The target was the bacterial ferric uptake regulation protein.

Target sequence: MPGKALFRDYLAAKGLKSTRQREVILDEFLRCASHPSTEELYLRLRKKHPGIGYATVHRALKLFSECGIAEERNFGDGQTRYESRSGEEHHDHLICLGCGAIIEFEDPRIEELQAKVAAQHGFVIENHRLELYGRCGKCAQG

Starting binder sequence: RRRRRRRRRRRRRRRRFRRKLKELTKEFKKLIKKFFKRLKKKGEPITASNIEEFAEKLSKVYENQLDEDVDEDEREELERVEDKVIDKVYRLRQ

Co-folded model of the target and the binder:
Amino acid sequence: MPGKALFRDYLAAKGLKSTRQREVILDEFLRCASHPSTEELYLRLRKKHPGIGYATVHRALKLFSECGIAEERNFGDGQTRYESRSGEEHHDHLICLGCGAIIEFEDPRIEELQAKVAAQHGFVIENHRLELYGRCGKCAQG
Amino acid sequence: RRRRRRRRRRRRRRRRFRRKLKELTKEFKKLIKKFFKRLKKKGEPITASNIEEFAEKLSKVYENQLDEDVDEDEREELERVEDKVIDKVYRLRQ
């Protein structure tokens, strides 16, 4: 799992130990098909892992965001939501600034151009993020 | 000699950490009181949004206690203190 390797490398670079609790939280987060908030993920984890606190889940989600395995989203409901970035199912996002709609997409031509640009500048891509902010059809019509 | 110097440094380090822990607990109690006072004044229940905000305030106080001198075991202990506070508040949300 690329996400686990990325997180492990991030923790090592920060001088942080990978703990049993952090591994359990990551496993559950990666299994989520939705965009969980801290509370939603905590409640899922509490069923099997009652020793994991809300704050531990919150800090873990922030770490996942910092290392790039999670994206922080705000849909206007007052909660921070986190989307997992699967290495095998990579989705880019169109985000409507009017209504908060999120349209997931993937286009190999964009991926190819990204790789080409990186190579032209001597870069090795370790991670990327593509988010297009605008207005959906309804919001663009006013 | 060197062994005695290392033992004295370790005892001073432990006393310093215990003071940090005591101060953190004191600050957390203040934040708990402020949180509930604010909710009561506004007539709000504990919500997902305000518990997130509360947790972030605790994290800022916790981060102020972190320095180069705090090892992994001490960091874990500070995190457990924060977790207990947040869990206590969260249980009242049910």

Every structure and outcome described here was predicted by computation, and none was measured.

The first variant carried E56A, in helix 2 of the binder, and ranked better than the starting design. Neither the glutamate nor the alanine held a steady contact with the target, but the neighbouring binder residue, Ala55, now rested against target His58. Removing a long, charged side chain may have let this part of the helix settle closer. The variant became the working design.

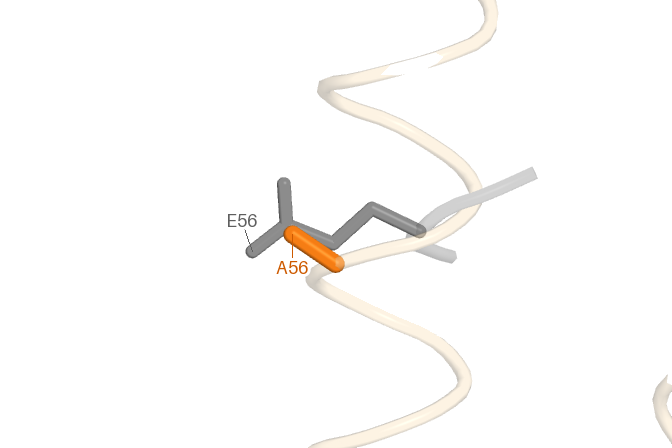
E56A, with the old side chain in gray and the new in orange; target residues, blue in close-ups, are too distant to appear here. Only one of the repeated predictions is pictured each time, with dashes for its possible hydrogen bonds; the text counts only contacts that most of the models share.

I51W, also in helix 2, ranked far worse than the working design. Binder Ile51 had packed against target Tyr54, and the tryptophan kept that packing and added a hydrogen bond. Although other contacts appeared too, binder Ala55 left target His58, and binder Asp87 lost its hydrogen bonds to the backbone of target Tyr54 and Ala55. The bulky indole probably made its local gain by disturbing the fit elsewhere.

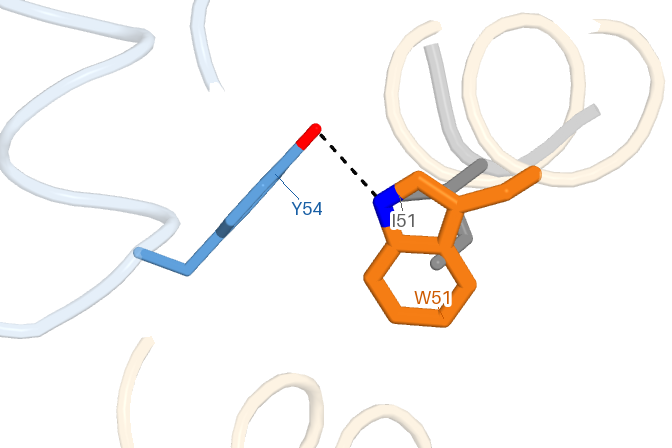
I51W beside target Tyr54.

With E52Q in helix 2, the design ranked better. Binder Glu52 had packed against target Thr80 and hydrogen-bonded to its side chain and backbone. Glutamine kept the packing and the backbone bond, while exchanging the side-chain bond for one to target Thr38. Nearby, binder Ser59 and the backbone of binder Ala55 gained hydrogen bonds to target His58, and Ser59 also met target Lys62. An amide can donate as well as accept hydrogen bonds and is easier to bury than a carboxylate, which may explain its advantage between these threonines. The substitution was carried forward.

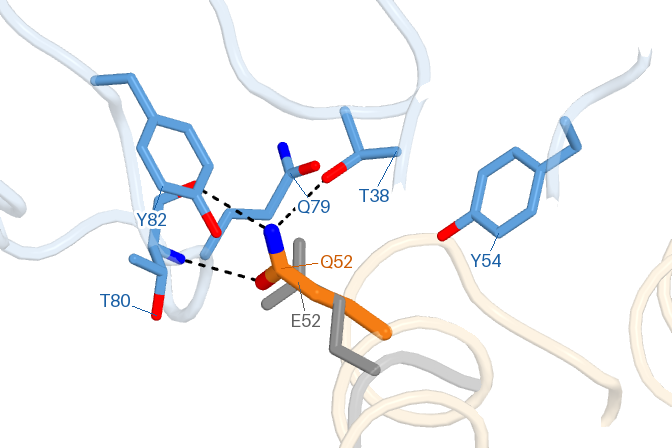
E52Q among target Thr38, Tyr54, Gln79, Thr80 and Tyr82.

The next variant combined S49A and I51M in helix 2 with E72L in helix 3, and it ranked better. Binder Ser49 had hydrogen-bonded to the backbone of target Gly78, whereas alanine only grazed that loop. Methionine preserved the packing of position 51 against target Tyr54, plausibly because a flexible chain can adapt where a rigid indole cannot. Position 72 switched from target Lys17 to Leu16, giving a hydrophobic pairing of leucines, and binder Ala48 gained contact with target Glu39. No single substitution could be credited, and all three entered the working design.

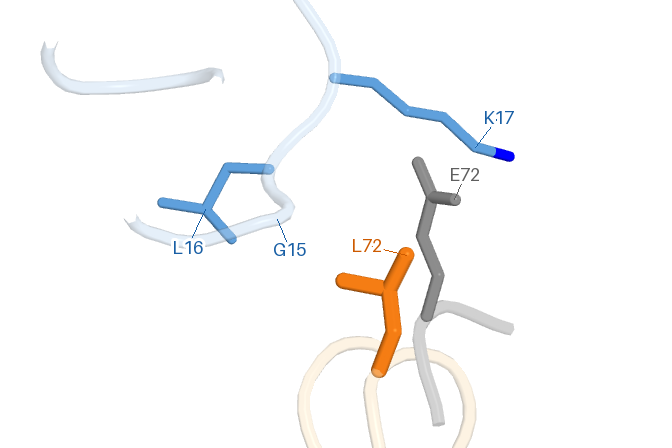
E72L next to target Gly15, Leu16 and Lys17.

D87F, in helix 3, ranked far worse. Binder Asp87 had hydrogen-bonded to the backbone of target Tyr54 and Ala55 and packed against the latter. Phenylalanine made only glancing contact with target Tyr42 and Arg46, and the contacts of binder helix 2 were rearranged. A short carboxylate is well suited to accepting hydrogen bonds from backbone amides near the start of a helix, and a phenyl ring's inability to do so probably contributed to the fall.

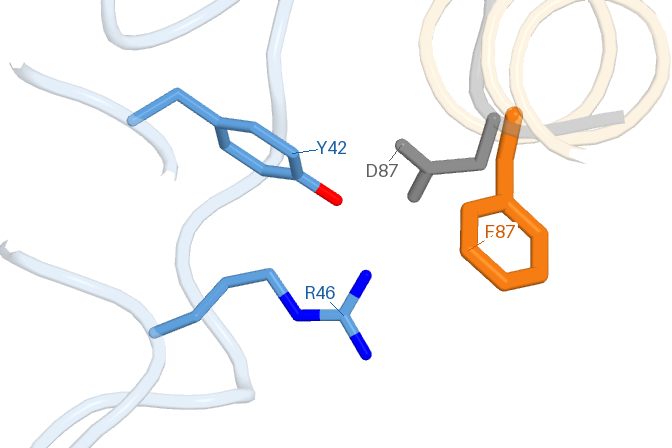
D87F with target Tyr42 and Arg46, the earlier binder superimposed on the new pose.

K88S left the ranking about the same and was not kept. Although it directly followed Asp87 in binder helix 3, position 88 had no lasting contact with the target as either lysine or serine. Successive side chains in a helix point in different directions, so neighbours can have very different roles.

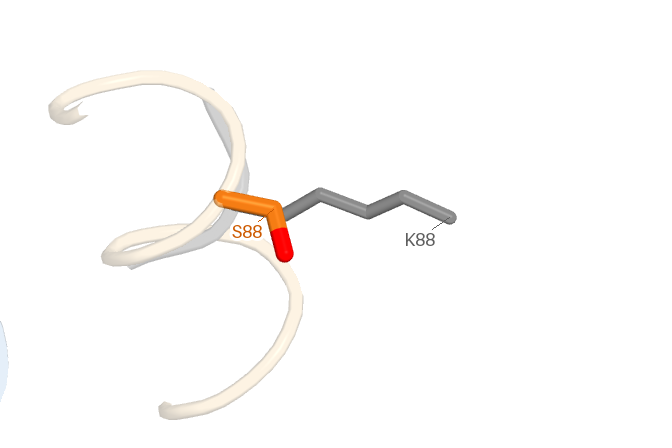
K88S, with no target residue near enough to be drawn.

The variant with V70T, in a binder loop, ranked roughly level with the working design. Threonine resembles valine in shape but carries a hydroxyl, and neither residue engaged the target consistently. Valine was retained.

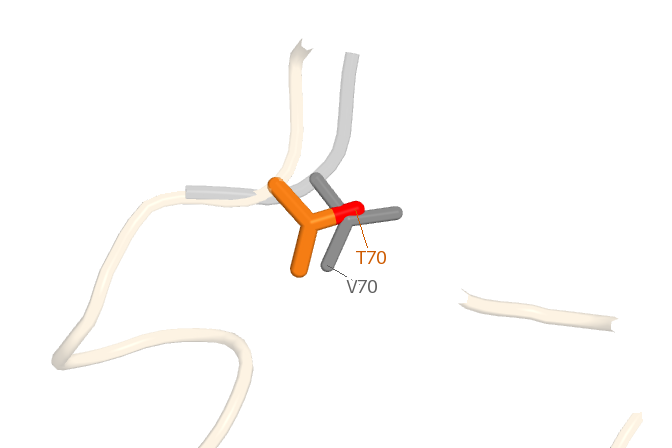
V70T, with no target residue within drawing distance.

A48L in helix 2, E82D in helix 3 and Q94H at the C-terminus together ranked far worse. Binder Ala48 had lain against target Glu39, binder Glu82 had formed a salt bridge with target Arg59, and binder Gln94 had lacked a regular partner. The variant could not be placed reliably on the target, so its contacts were unknown. Leucine may have crowded the interface, or the shorter aspartate may have fallen short of the arginine, but neither possibility was tested alone.

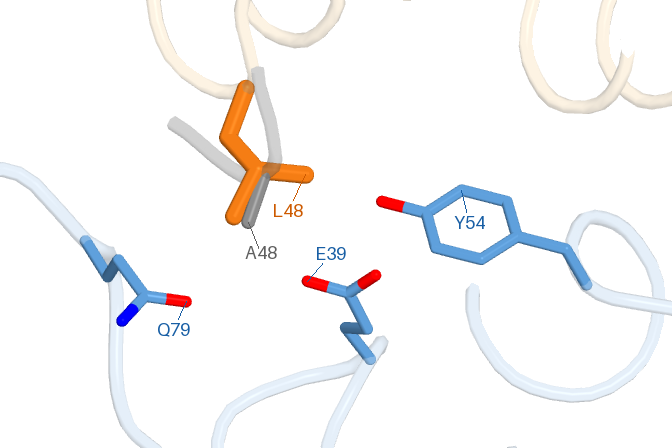
A48L with target Glu39, Tyr54 and Gln79.

E27I, in helix 1, made little difference to the ranking and was not adopted. Neither side chain had a stable target contact. The packing between binder Ala48 and target Glu39 disappeared without evident cost, suggesting that this contact counted for little.

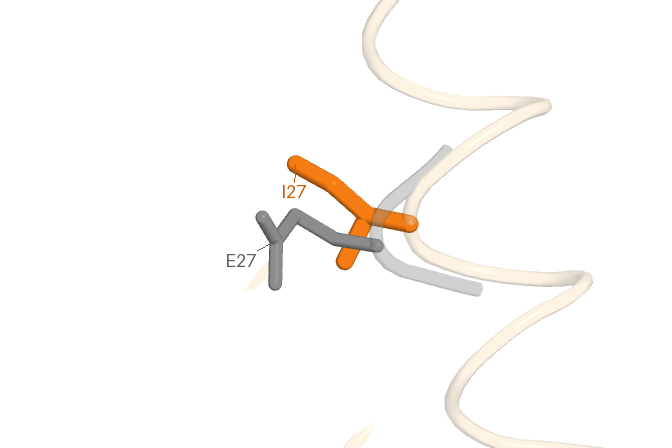
E27I, too far from the target for any of its residues to appear.

A variant bearing S59N in helix 2, L66V in the following loop and I86V in helix 3 ranked far worse. Binder Ser59 had hydrogen-bonded to target His58 and packed against target Lys62; asparagine did neither and merely brushed target Arg59. Position 66 had no steady target contact before or after. Binder Val86 still met target Tyr54 and Ala55, as isoleucine had, but binder Asp87 no longer packed against that alanine. Losing the serine's contacts and trimming the hydrophobic side chain were both plausible causes, and the variant did not separate them.

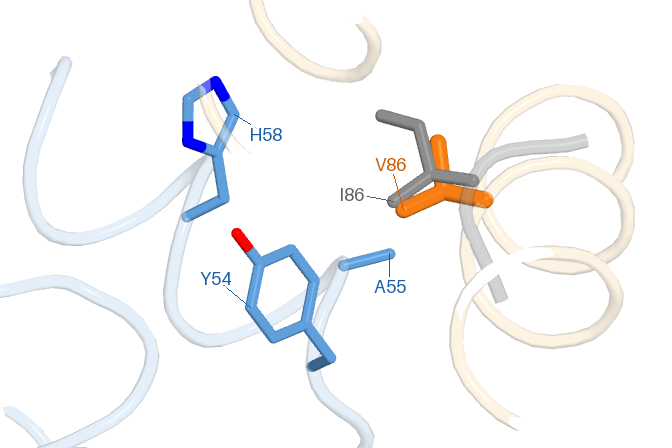
I86V facing target Tyr54, Ala55 and His58.

After N50S in helix 2, the ranking was essentially unchanged. Neither asparagine nor serine held on to the target, and the contact between binder Ala48 and target Glu39 again vanished with no clear penalty. The working design kept Asn50.

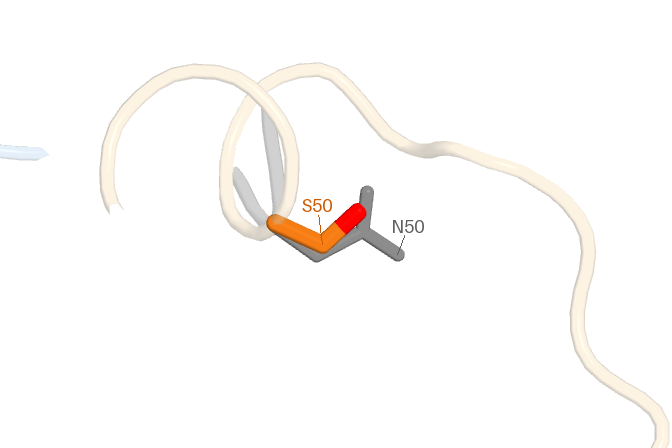
N50S, with no target residue close enough to show.

Q52F in helix 2, made together with E76W and R93N in helix 3, ranked far worse. Binder Gln52 had hydrogen-bonded to target Thr38 and the backbone of Thr80, binder Glu76 had only skimmed target Lys17, and binder Arg93 had formed a salt bridge with target Glu39. The prediction gave no trustworthy arrangement for the new complex. A phenylalanine side chain cannot supply those hydrogen bonds, and asparagine cannot form a salt bridge, so either loss could have mattered, as could the added bulk of tryptophan.

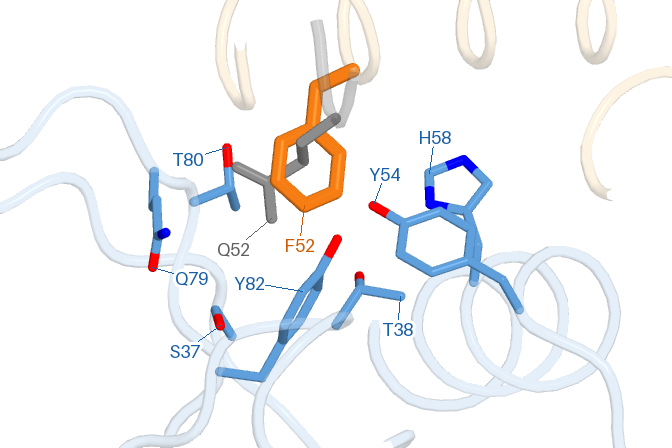
Q52F amid target residues including Thr38, Tyr54, His58 and Thr80.

With R75W in helix 3, the variant ranked far worse. Both arginine and tryptophan lay against target Leu16. The only contact lost was that of binder Ala48 with target Glu39, which other variants had shed harmlessly, so the contacts did not explain this result.

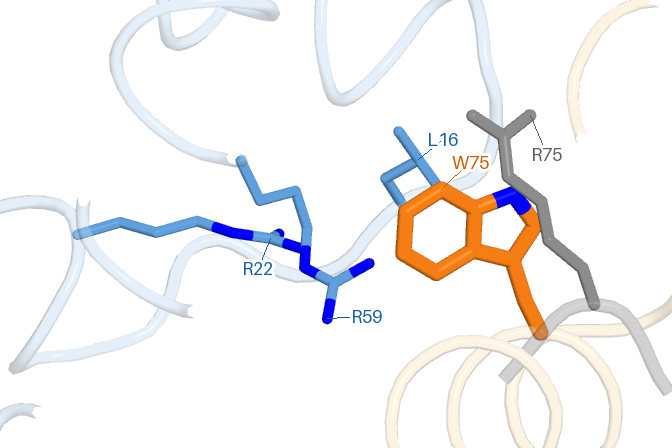
R75W near target Leu16, Arg22 and Arg59.

The combination of D83K and R93H in helix 3 with Q94W at the C-terminus ranked worse. Position 83 still touched target Ala55 but lost its salt bridge to target Arg59. Binder His93 offered target Glu39 a hydrogen bond in place of arginine's salt bridge, and binder Trp94 added packing against the same glutamate. Binder Glu79 lost its packing and backbone hydrogen bond with target Arg59, which gained a salt bridge to binder Glu63. Placing a positive lysine near that arginine may have unsettled its acidic partners, although the charge reversal was not tested separately.

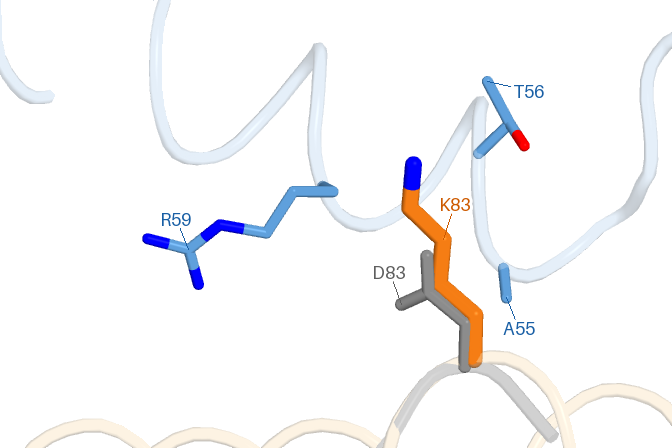
D83K alongside target Ala55, Thr56 and Arg59.

L72V, E79F and D87S, all in helix 3, gave a variant that ranked far worse. Position 72 moved from target Leu16 to Lys17. Binder Phe79 packed against target Ala55 and Arg59 but lacked the glutamate's salt bridge, and binder Glu82 and Asp83 lost their salt bridges to that arginine as well. Binder Ser87 kept none of the aspartate's contacts with target Tyr54 and Ala55. Polar interactions with both the arginine and the target backbone thus went at once, a likely reason for the drop that could not be assigned to one substitution.

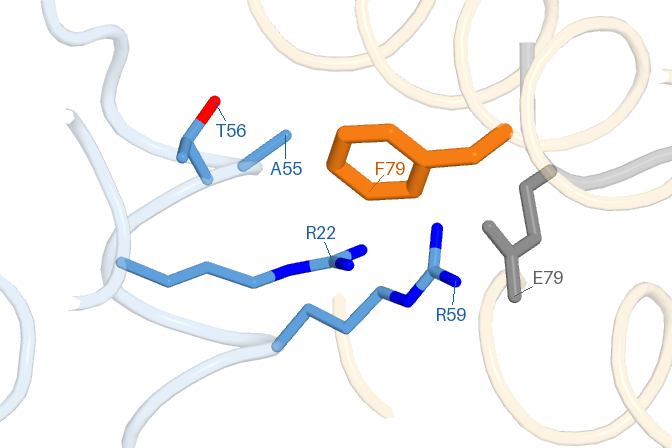
E79F with target Arg22, Ala55, Thr56 and Arg59.

R80K, in helix 3, ranked on a par with the working design and was not carried forward. It preserved the positive charge at a position where neither residue had a persistent target partner. Binder Leu72 lost contact with target Leu16, which suggested that this pairing was not essential.

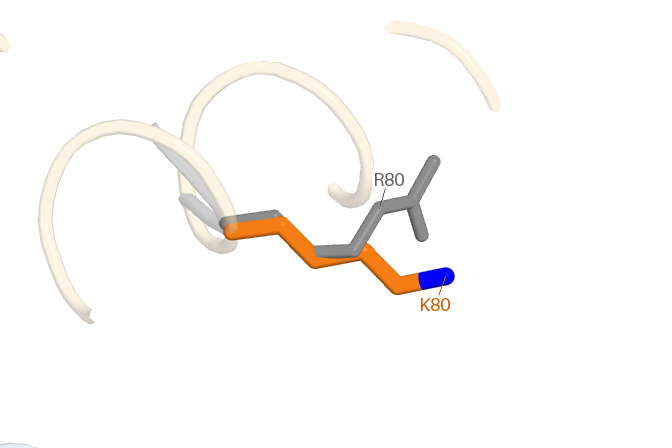
R80K, with no target residue in drawing range.

The helix 3 substitution Y90D ranked far worse. Binder Tyr90 had packed against target Glu39, Tyr42 and Tyr54 while hydrogen-bonding to the glutamate. Aspartate still touched both tyrosines and formed a hydrogen bond to Tyr42, but it lost Glu39 entirely, and binder Asp87 stopped packing against target Ala55. The site appeared to favor a broad ring with a hydrogen-bond donor at its tip over a small acid, which the target glutamate might also repel.

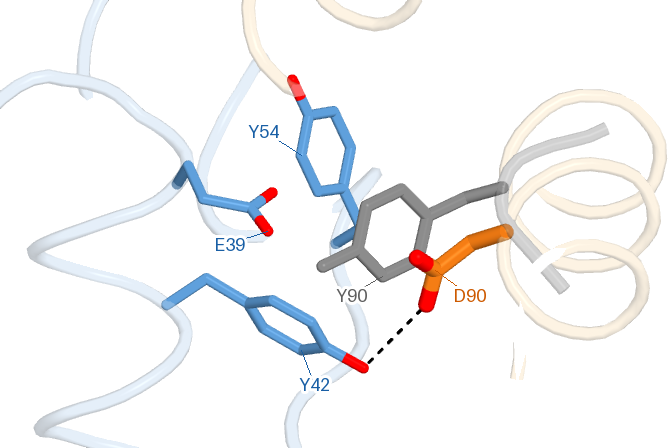
Y90D among target Glu39, Tyr42 and Tyr54.

When I86Y was introduced in helix 3, the design ranked far worse. Binder Ile86 had fitted against target Tyr54 and Ala55, whereas tyrosine met only Tyr54, and the binder shifted on the target. Despite some new contacts, binder Met51 came away from target Tyr54 and binder Gln52 lost its hydrogen bond to target Thr38. The ring was probably too large for this space, so that accommodating it disturbed the neighbouring helix too.

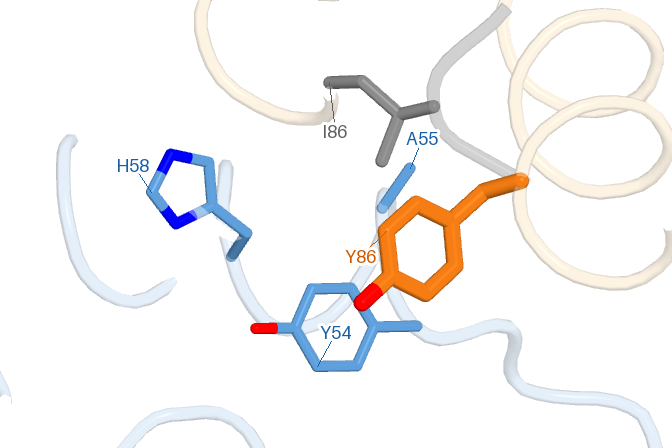
I86Y beside target Tyr54, Ala55 and His58.

Together, E82Q, D87W and R93H in helix 3 ranked far worse. Binder Glu82 and Arg93 had formed salt bridges with target Arg59 and Glu39 respectively, and binder Asp87 had bonded to the target backbone. No dependable placement emerged from which to read new contacts. The result was consistent with the earlier cost of an aromatic residue at position 87, though removing the other charges may also have contributed.

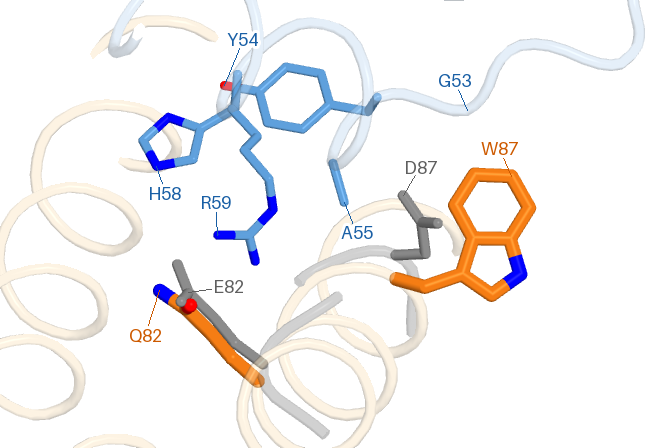
D87W and E82Q with target Gly53, Tyr54, Ala55, His58 and Arg59, the variant superimposed on the earlier design's pose.

The best design overall carried S49A, I51M, E52Q, E56A and E72L. It ranked far better than the starting design, and its interface was predicted with confidence.

Final binder sequence: RRRRRRRRRRRRRRRRFRRKLKELTKEFKKLIKKFFKRLKKKGEPITAANMQEFAAKLSKVYENQLDEDVDLDEREELERVEDKVIDKVYRLRQ

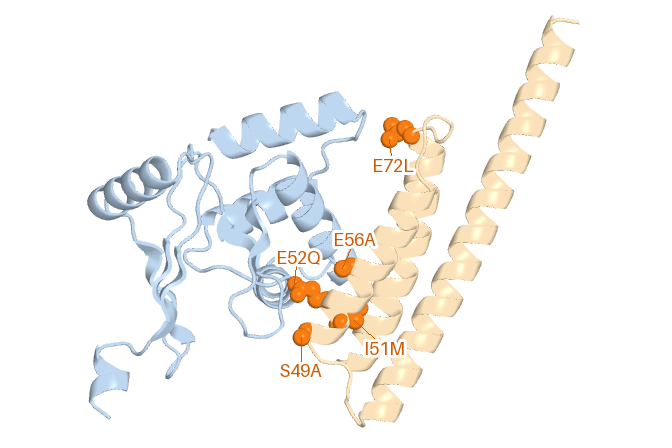
The whole final complex, with the target in pale blue, the binder in pale orange and the side chains that differ from the start as orange spheres.

Against this target, the predictions favored a binder whose helices 2 and 3 fitted closely around target Tyr54 and Ala55. On helix 3, single substitutions gave the clearest support to a medium-sized aliphatic residue, Ile86, against that pair; a short acid, Asp87, for their backbone; and a hydroxyl-bearing ring, Tyr90, spanning target Glu39, Tyr42 and Tyr54. Complementary charges flanked this centre, with binder Glu79, Glu82 and Asp83 around target Arg59 and binder Arg93 opposite target Glu39, although these were only ever changed in combination with other substitutions.

On helix 2, the predictions favored methionine or isoleucine at position 51 against target Tyr54, a neutral amide at 52 between target Thr38 and Thr80, and alanine over glutamate at 56. The small binder residues Ala55 and Ser59 met target His58, but their individual value was not established. Positions 27, 50, 70, 80 and 88 lacked steady target contacts and each tolerated the substitution tried. The changes to avoid, by these predictions, were large aromatic side chains at binder positions 51, 75, 86 and 87, a small acid at 90 and, less certainly, removal or reversal of the charges facing target Arg59 and Glu39.